The surface covered by this antibody Fv ran along a helix of its target, a bacterial DNA-binding HTH domain-containing protein, through a glycine-rich turn into the next helix, and across part of the arginine-rich tail.

Target sequence: MQLRDQLERLIEDLVARGVRYEEALGEFEKRFIAHVLTRAGGNLGKAAELLGMHRNTLSRKIAEHRLRRP

Starting Fv: VH: EVQLVESGGGLVQPGGSLRLSCAASGFTISDFFIHWVRQAPGKGLEWVASIWSDVEIESYADSVKGRFTISADTSKNTAYLQMNSLRAEDTAVYYCARTEISDSPGGPYFDYWGQGTLVTVSS VL: DIQMTQSPSSLSASVGDRVTITCRASQSISSYLAWYQQKPGKAPKLLIYSASSLQSGVPSRFSGSRSGTDFTLTISSLQPEDFATYYCQQRFEVPFTFGQGTKVEIK

The two are predicted to dock like this:
């Protein structure tokens, strides 16, 4: 199955179930960041590069999603 | 005091299975990457697998993919390594270790290790 | 995968000697390199992290440095308790690879 088709099915299901927009985006962002962090070995600089965002932005999103201990 | 204690090693025949345990104390395992690293007799260190249990993300070395499964039970603060289809080359001392999920210079390194448990795969 | 080439494989030295161990990465890993000490029958112990930072409780005779993809562990004055095997490890990306080890023996 093509990646586009998988995404389409996911979006249709989320809309049909009435998942709130911010909740869906938040979970997607959290999961995406976690997978990239794991691939980067916990290396924030490498993860930021792979995500195409500034290190400070990534650090803030990690805290927002509670992906490291407080 | 941070501590990791491995158990479950032993003698097993090729094709057999074992489950190793890594009991953690002094920290919550869901806040860290937990790793298994092995060392064959007289040889160097080889990373085997890692888990970030809070988000259920696992990583494996190519040499063990499809045969080994890393898992965690956060209620017991314990990580596991299920080893199936064991081969003679899997004979090693198996260590568990942790790393922080952090941008701190000290955090992404294996700062605490257990004492290891010996797995011997021999007919 | 990132290959870590460690040299020498072994060395013999006397108490008081300056000892240098080198590790080369097959690609840039920035400063995401650690050094571990392992004594027979024991788990590895972290000595140096981030290429040059000394882990808490590690004697100041240990130091690390980086030049590009070349990393060096130095023991300025070897002590009896320093006879061990030393490993480098990159933590830049999965899979986390170790050097082959350097055994430091009594001359």
């Amino acid at each position: 199955m093509q990646l586009r088709d998988q995404l389409e099915r996911l979006i249709e299901d989320l809309v049909a179930r009435g998942v709130r927009y911010e909740e869906a985006l938040g979970e997607f962002e959290k999961r995406f960041i976690a997978h990239v962090l794991t691939r980067a070995g916990g290396n924030l600089g490498k993860a930021a590069e792979l995500l195409g965002m500034h290190r400070n932005t990534l650090s803030r999103k990690i805290a927002e999603h509670r992906l490291r201990r407080p | 005091e941070v501590q990791l204690v491995e158990s479950g090693g032993g003698l097993v025949q090729p094709g057999g299975s074992l489950r190793l345990s890594c009991a953690a104390s002094g920290f919550t395992i869901s806040d860290f990457f937990i790793h298994w690293v092995r060392q064959a007799p007289g040889k160097g260190l080889e990373w085997v697998a890692s888990i970030w249990s809070d988000v259920e993300i696992e990583s494996y070395a190519d040499s063990v993919k499809g045969r080994f499964t890393i898992s965690a039970d956060t209620s017991k603060n314990t990580a596991y390594l299920q080893m199936n289809s064991l081969r003679a080359e899997d004979t090693a001392v198996y260590y568990c270790a942790r790393t922080e999920i952090s941008d701190s210079p000290g955090g992404p390194y294996f700062d605490y290790w257990g004492q290891g448990t010996l797995v011997t795969v021999s007919s | 995968d990132i290959q870590m080439t460690q040299s020498p494989s072994s060395l013999s030295a006397s108490v008081g000697d300056r000892v240098t161990i080198t590790c080369r990465a097959s690609q840039s890993i920035s400063s995401y390199l650690a050094w571990y000490q392992q004594k027979p029958g024991k788990a590895p112990k972290l000595l140096i992290y981030s290429a040059s930072s000394l882990q808490s409780g590690v004697p100041s005779r240990f130091s690390g440095s980086r030049s590009g993809t070349d990393f060096t562990l130095t023991i300025s004055s070897l002590q009896p308790e320093d006879f061990a095997t030393y490993y480098c490890q990159q933590r830049f990306e999965v899979p986390f690879t170790f050097g082959q080890g350097t055994k430091v023996e009594i001359k």

Structures and outcomes were all computed rather than measured, with each effect judged by comparing predicted interfaces. Residues were numbered sequentially along each chain, without an antibody scheme. Each trial modified the parent sequence, meaning the best design up to that point.

Trial 1 combined heavy-chain I57->N + light-chain V94->W. I57, in CDR-H2, lay against target A34, H35 and T38, while V94, in CDR-L3, shared a backbone hydrogen bond with target R39. With these changes, predicted binding came out weaker than for the parent sequence. No reliable pose emerged, but a polar group against the helix or the bulk of tryptophan could have been responsible.

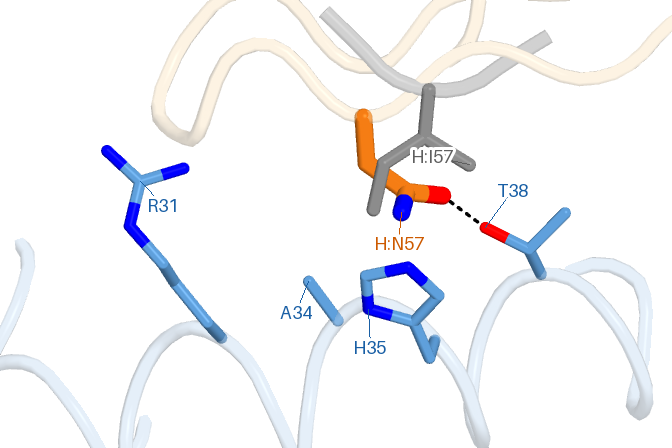
Heavy-chain I57->N is shown with the old side chain gray, the new one orange, and target R31, A34, H35 and T38 blue. Throughout, dashed lines are the polar contacts of just the one model drawn; a bond that most other predictions lack is treated as absent in the text.

Trial 2 made light-chain R91->V + F92->H in CDR-L3. R91 hydrogen-bonded to the backbone of target G41, and F92 rested on target K46. With the parent sequence as the baseline, the pair lowered predicted affinity. The new contacts were uncertain, though a valine side chain could not have supplied the bond to the turn.

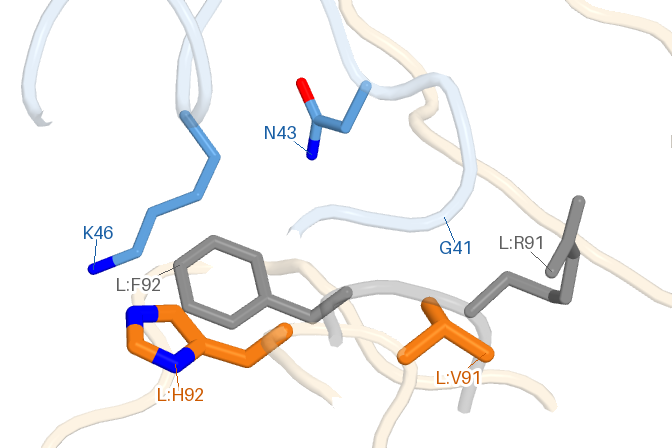
Light-chain R91->V + F92->H is shown with target G41, N43 and K46.

Trial 3 made heavy-chain I57->N + S59->Q, replacing the isoleucine on the target helix and a serine that grazed target T38. The changes were predicted to be detrimental to binding. The Fv could not be placed confidently. A second loss involving N57 cast suspicion on it, although it was never tested alone.

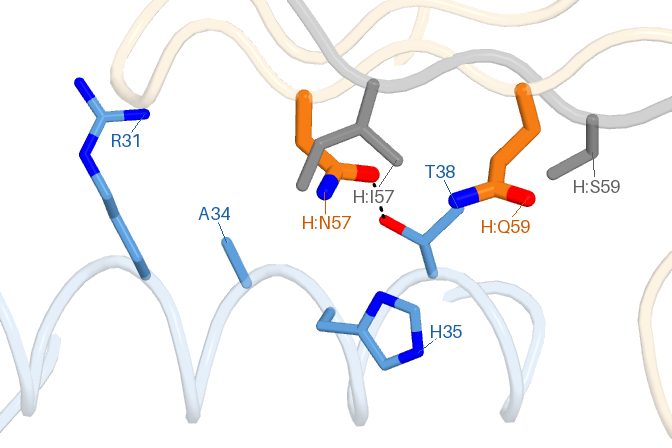
Heavy-chain I57->N is shown with target R31, A34, H35 and T38.

Trial 4 made heavy-chain V55->T + I57->L. Both old residues touched target A34, and the V55 backbone hydrogen-bonded to target R31. Modelled binding came out weaker than for the parent sequence. No dependable geometry explained this, but the helix may have favored the particular nonpolar shapes already there.

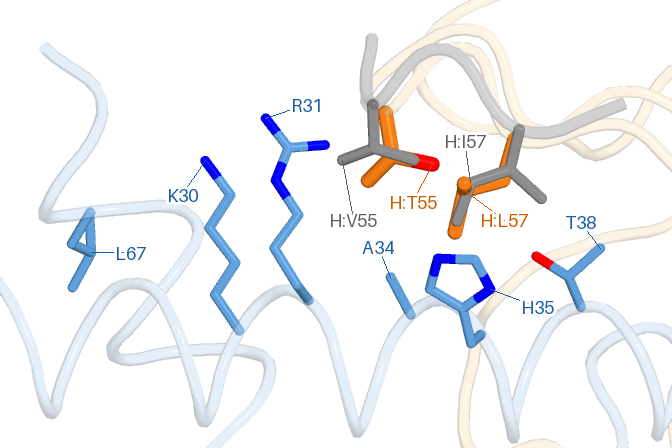
Heavy-chain V55->T + I57->L is shown with target R31, A34, H35 and T38.

Trial 5 made heavy-chain D31->P + D103->F. D31, in CDR-H1, touched target R69, and D103, in CDR-H3, touched target L44. The pair kept predicted affinity near baseline and was not carried forward. P31 still met R69, while F103 spread across target L44, G45, R55 and S59. The wider contact brought no evident net benefit.

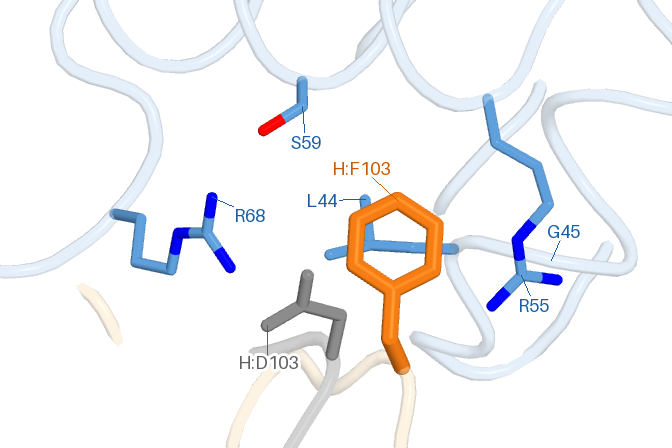
Heavy-chain D103->F is shown with target L44, G45, R55 and S59.

Trial 6 made heavy-chain D31->S + I101->L. D31 lay against target R69, while I101, in CDR-H3, only brushed target L67 and R68. The changes were predicted to benefit binding, and both entered the parent sequence. S31 hydrogen-bonded to R69. L101 settled among target L37, G42, I62 and R68, its backbone bonding to R68. Leucine probably fitted this largely nonpolar pocket better than beta-branched isoleucine, though either change could have supplied the gain.

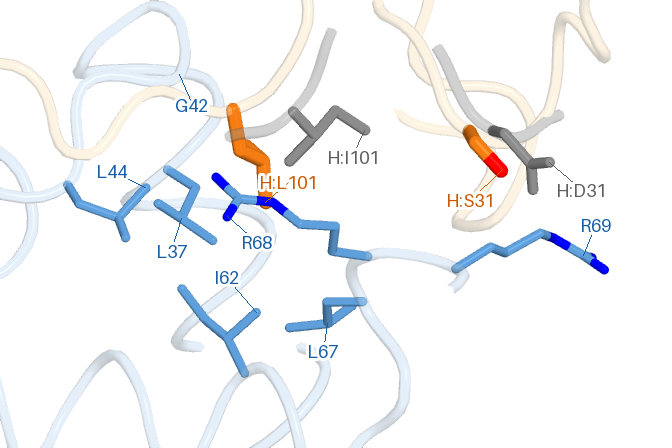
Heavy-chain D31->S + I101->L is shown with target L37, G42, I62, R68 and R69.

Trial 7 made light-chain R91->S + V94->G. R91 bonded to target G41, and V94 now only skimmed target T38 and R39. Predicted binding came out far weaker than for the parent sequence. The pose was unresolved. Serine may have been too short to reach the turn, and glycine may have loosened CDR-L3.

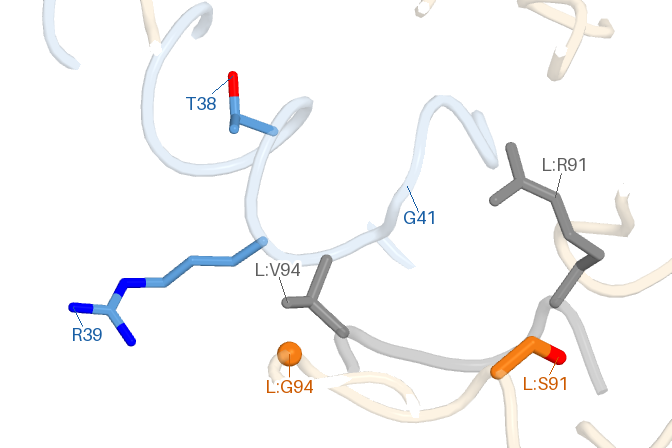
Light-chain R91->S + V94->G is shown with target T38, R39 and G41.

Trial 8 made heavy-chain S31->L + S102->Y. S31 hydrogen-bonded to target R69, and S102 paired backbone to backbone with target G42 and L44. Against the parent sequence, the changes lowered computed affinity. L31 scarcely reached R69, Y102 leaned on target R68 instead of bonding to the turn, and heavy-chain P108 lost target N43. The larger side chains apparently cost hydrogen bonds that new packing did not repay.

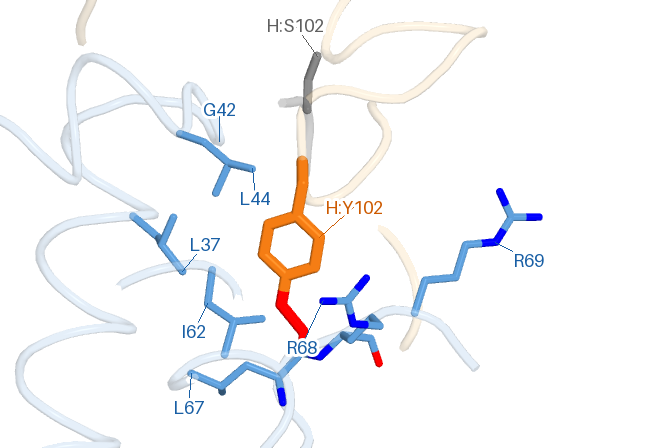
Heavy-chain S102->Y is shown with target G42, L44, R68 and R69.

Trial 9 combined heavy-chain D103->H + light-chain F92->L. The D103 backbone bonded to target R55, and F92 contacted target K46. The combination was predicted to harm binding. No trustworthy pose was available, but removing a negative charge near R55 or an aromatic ring from K46 might have mattered.

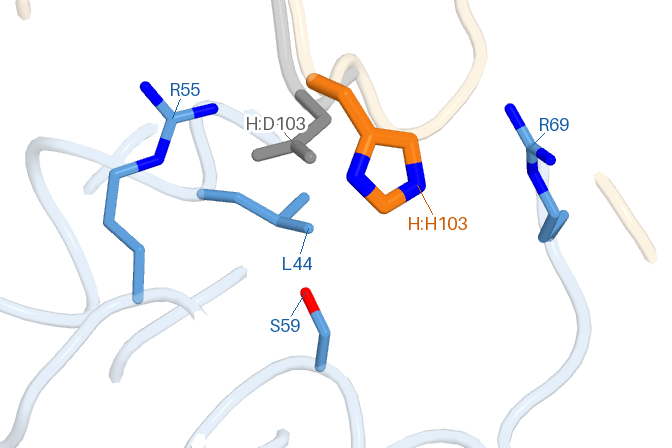
Heavy-chain D103->H is shown with target L44, R55, S59 and R69.

Trial 10 combined heavy-chain W52->F + light-chain V94->L. W52, in CDR-H2, covered target A34, L37 and L67, while V94 hardly reached target T38 and R39. Predicted binding came out stronger than for the parent sequence, and both changes were kept. F52 covered the same hydrophobic patch, L94 rested against T38, and the heavy-chain S104 backbone gained a bond to target N43. The smaller ring, the longer aliphatic side chain or both may have seated the Fv better.

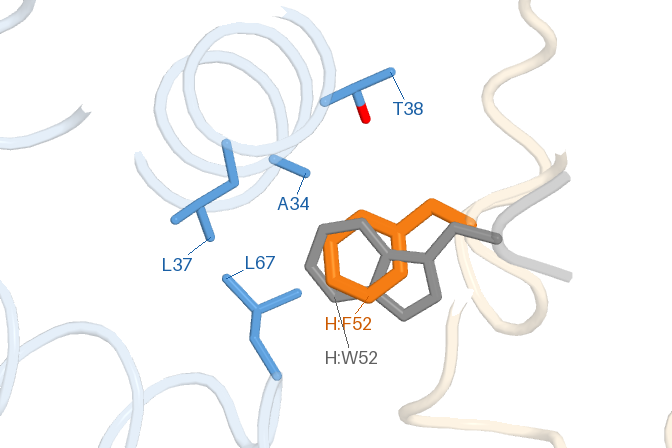
Heavy-chain W52->F is shown with target A34, L37, T38 and L67.

Trial 11 made heavy-chain S31->D + S102->D. S31 touched target R68 and bonded to the target R69 backbone, while S102 paired with target G42 and L44. Relative to the parent sequence, the changes sharply lowered predicted affinity. D31 merely touched R69, D102 barely met the turn, and heavy-chain L101 lost its backbone bond to R68. Negative charge near the basic tail seemingly could not compensate for the lost hydrogen bonds.

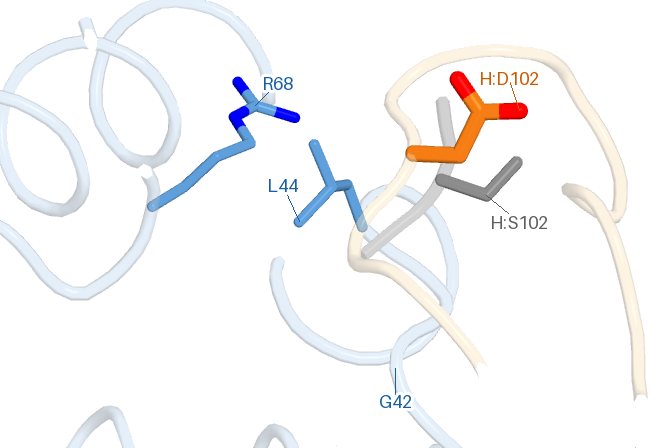
Heavy-chain S102->D is shown with target G42, L44 and R68.

Trial 12 made heavy-chain L101->D + S104->G. L101 sat among target L37, G42, L44, I62 and R68, and the S104 backbone bonded to target N43. The pair was predicted to be highly detrimental to binding. The pose shifted: D101 formed a salt bridge with R68, the G104 backbone bonded to target R69, and heavy-chain F33 left G42 for the tail. Aspartate probably could not occupy the nonpolar pocket, and glycine may have eased the rearrangement.

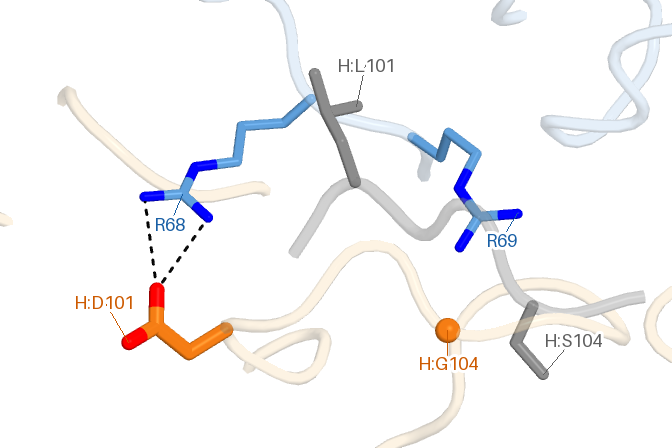
Heavy-chain L101->D + S104->G is shown with target R68 and R69, the old binder overlaid on the new pose.

Trial 13 made heavy-chain F33->Y + P105->H. F33, in CDR-H1, lay on target T38 and G42, and P105 grazed target N43. Computed binding came out far weaker than for the parent sequence. The placement was unreliable, so crowding by the added hydroxyl or a reshaped CDR-H3 remained conjecture.

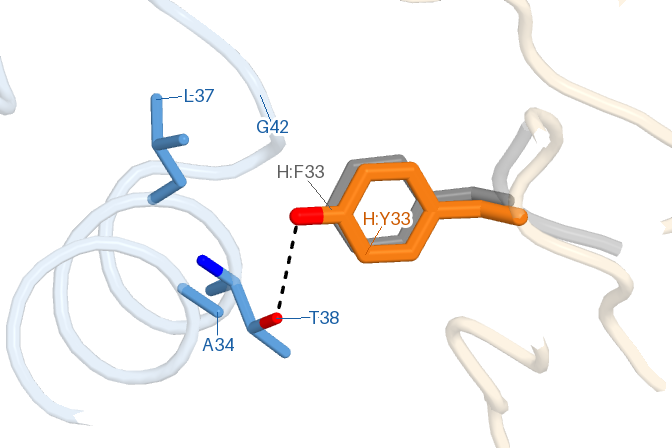
Heavy-chain F33->Y is shown with target A34, L37, T38 and G42.

Trial 14 made heavy-chain F33->T + G106->D, replacing the same ring and a glycine in slight contact with target N43. With the parent sequence as the baseline, predicted affinity fell steeply. No convincing pose was found. Threonine may have covered too little of the helix end, or CDR-H3 may have needed glycine's backbone freedom.

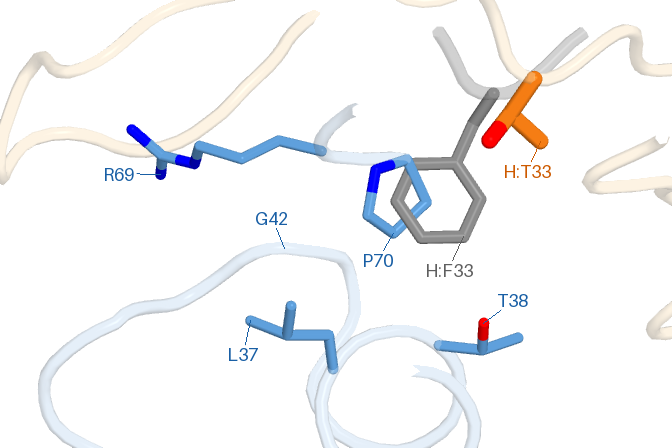
Heavy-chain F33->T is shown with target L37, T38, G42 and R69.

Trial 15 made heavy-chain S31->V + S104->A. S31 touched target R68 and bonded to the target R69 backbone, while S104 bonded to target N43. The changes were predicted to be highly beneficial for binding and were retained. V31 lay along target L67, R68 and R69, and A104 preserved the backbone bond to N43. Light-chain L94 gained target R39, although heavy-chain P108 and light-chain Y32 lost contacts with the turn and heavy-chain R98 approached the like-charged R69. Compact valine plausibly suited the tail's aliphatic surfaces, but alanine's share was not isolated.

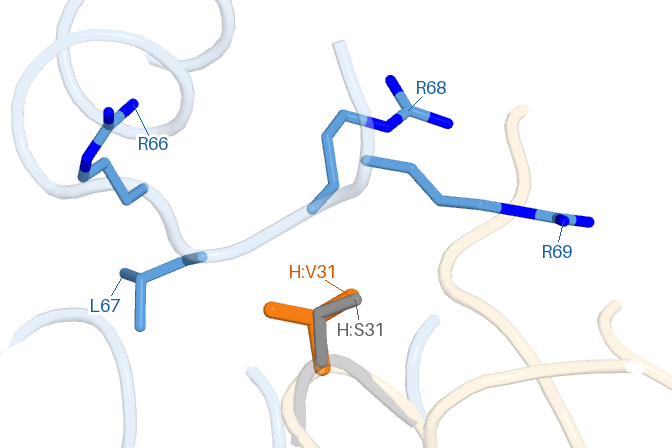
Heavy-chain S31->V is shown with target R66, L67, R68 and R69.

The best design carried heavy-chain D31->V + W52->F + I101->L + S104->A and light-chain V94->L. Its interface was confidently modelled, and it was predicted to bind far better than the starting Fv.

Final sequence: VH: EVQLVESGGGLVQPGGSLRLSCAASGFTISVFFIHWVRQAPGKGLEWVASIFSDVEIESYADSVKGRFTISADTSKNTAYLQMNSLRAEDTAVYYCARTELSDAPGGPYFDYWGQGTLVTVSS VL: DIQMTQSPSSLSASVGDRVTITCRASQSISSYLAWYQQKPGKAPKLLIYSASSLQSGVPSRFSGSRSGTDFTLTISSLQPEDFATYYCQQRFELPFTFGQGTKVEIK

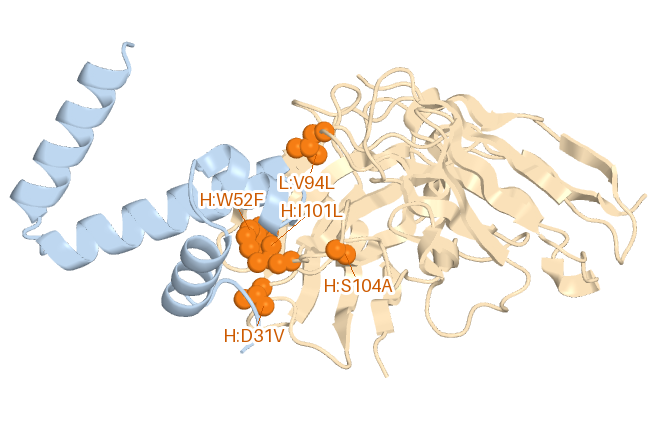
The final complex is shown with the target pale blue, the binder pale orange and side chains that differ from the start as orange spheres.

Allowing for the paired changes, the predictions favored nonpolar packing around a turn held by backbone hydrogen bonds. On the heavy chain, that meant leucine at 101 among target L37, L44 and I62, valine at 31 along the tail, and F33, F52, V55 and I57 against the helix. Small residues at heavy-chain 102 and 104 suited backbone bonding to target G42, N43 and L44, while heavy-chain E100 and D103 supplied salt bridges to target R69 and R55. On the light chain, the favored set was R91 and F96 at target G41, with leucine at 94. The predictions argued against polar replacements at heavy-chain 33 and 57, charge at 101, bulk or charge at 102, and shortening light-chain R91. They gave no support to adding acids simply because the target's tail was basic.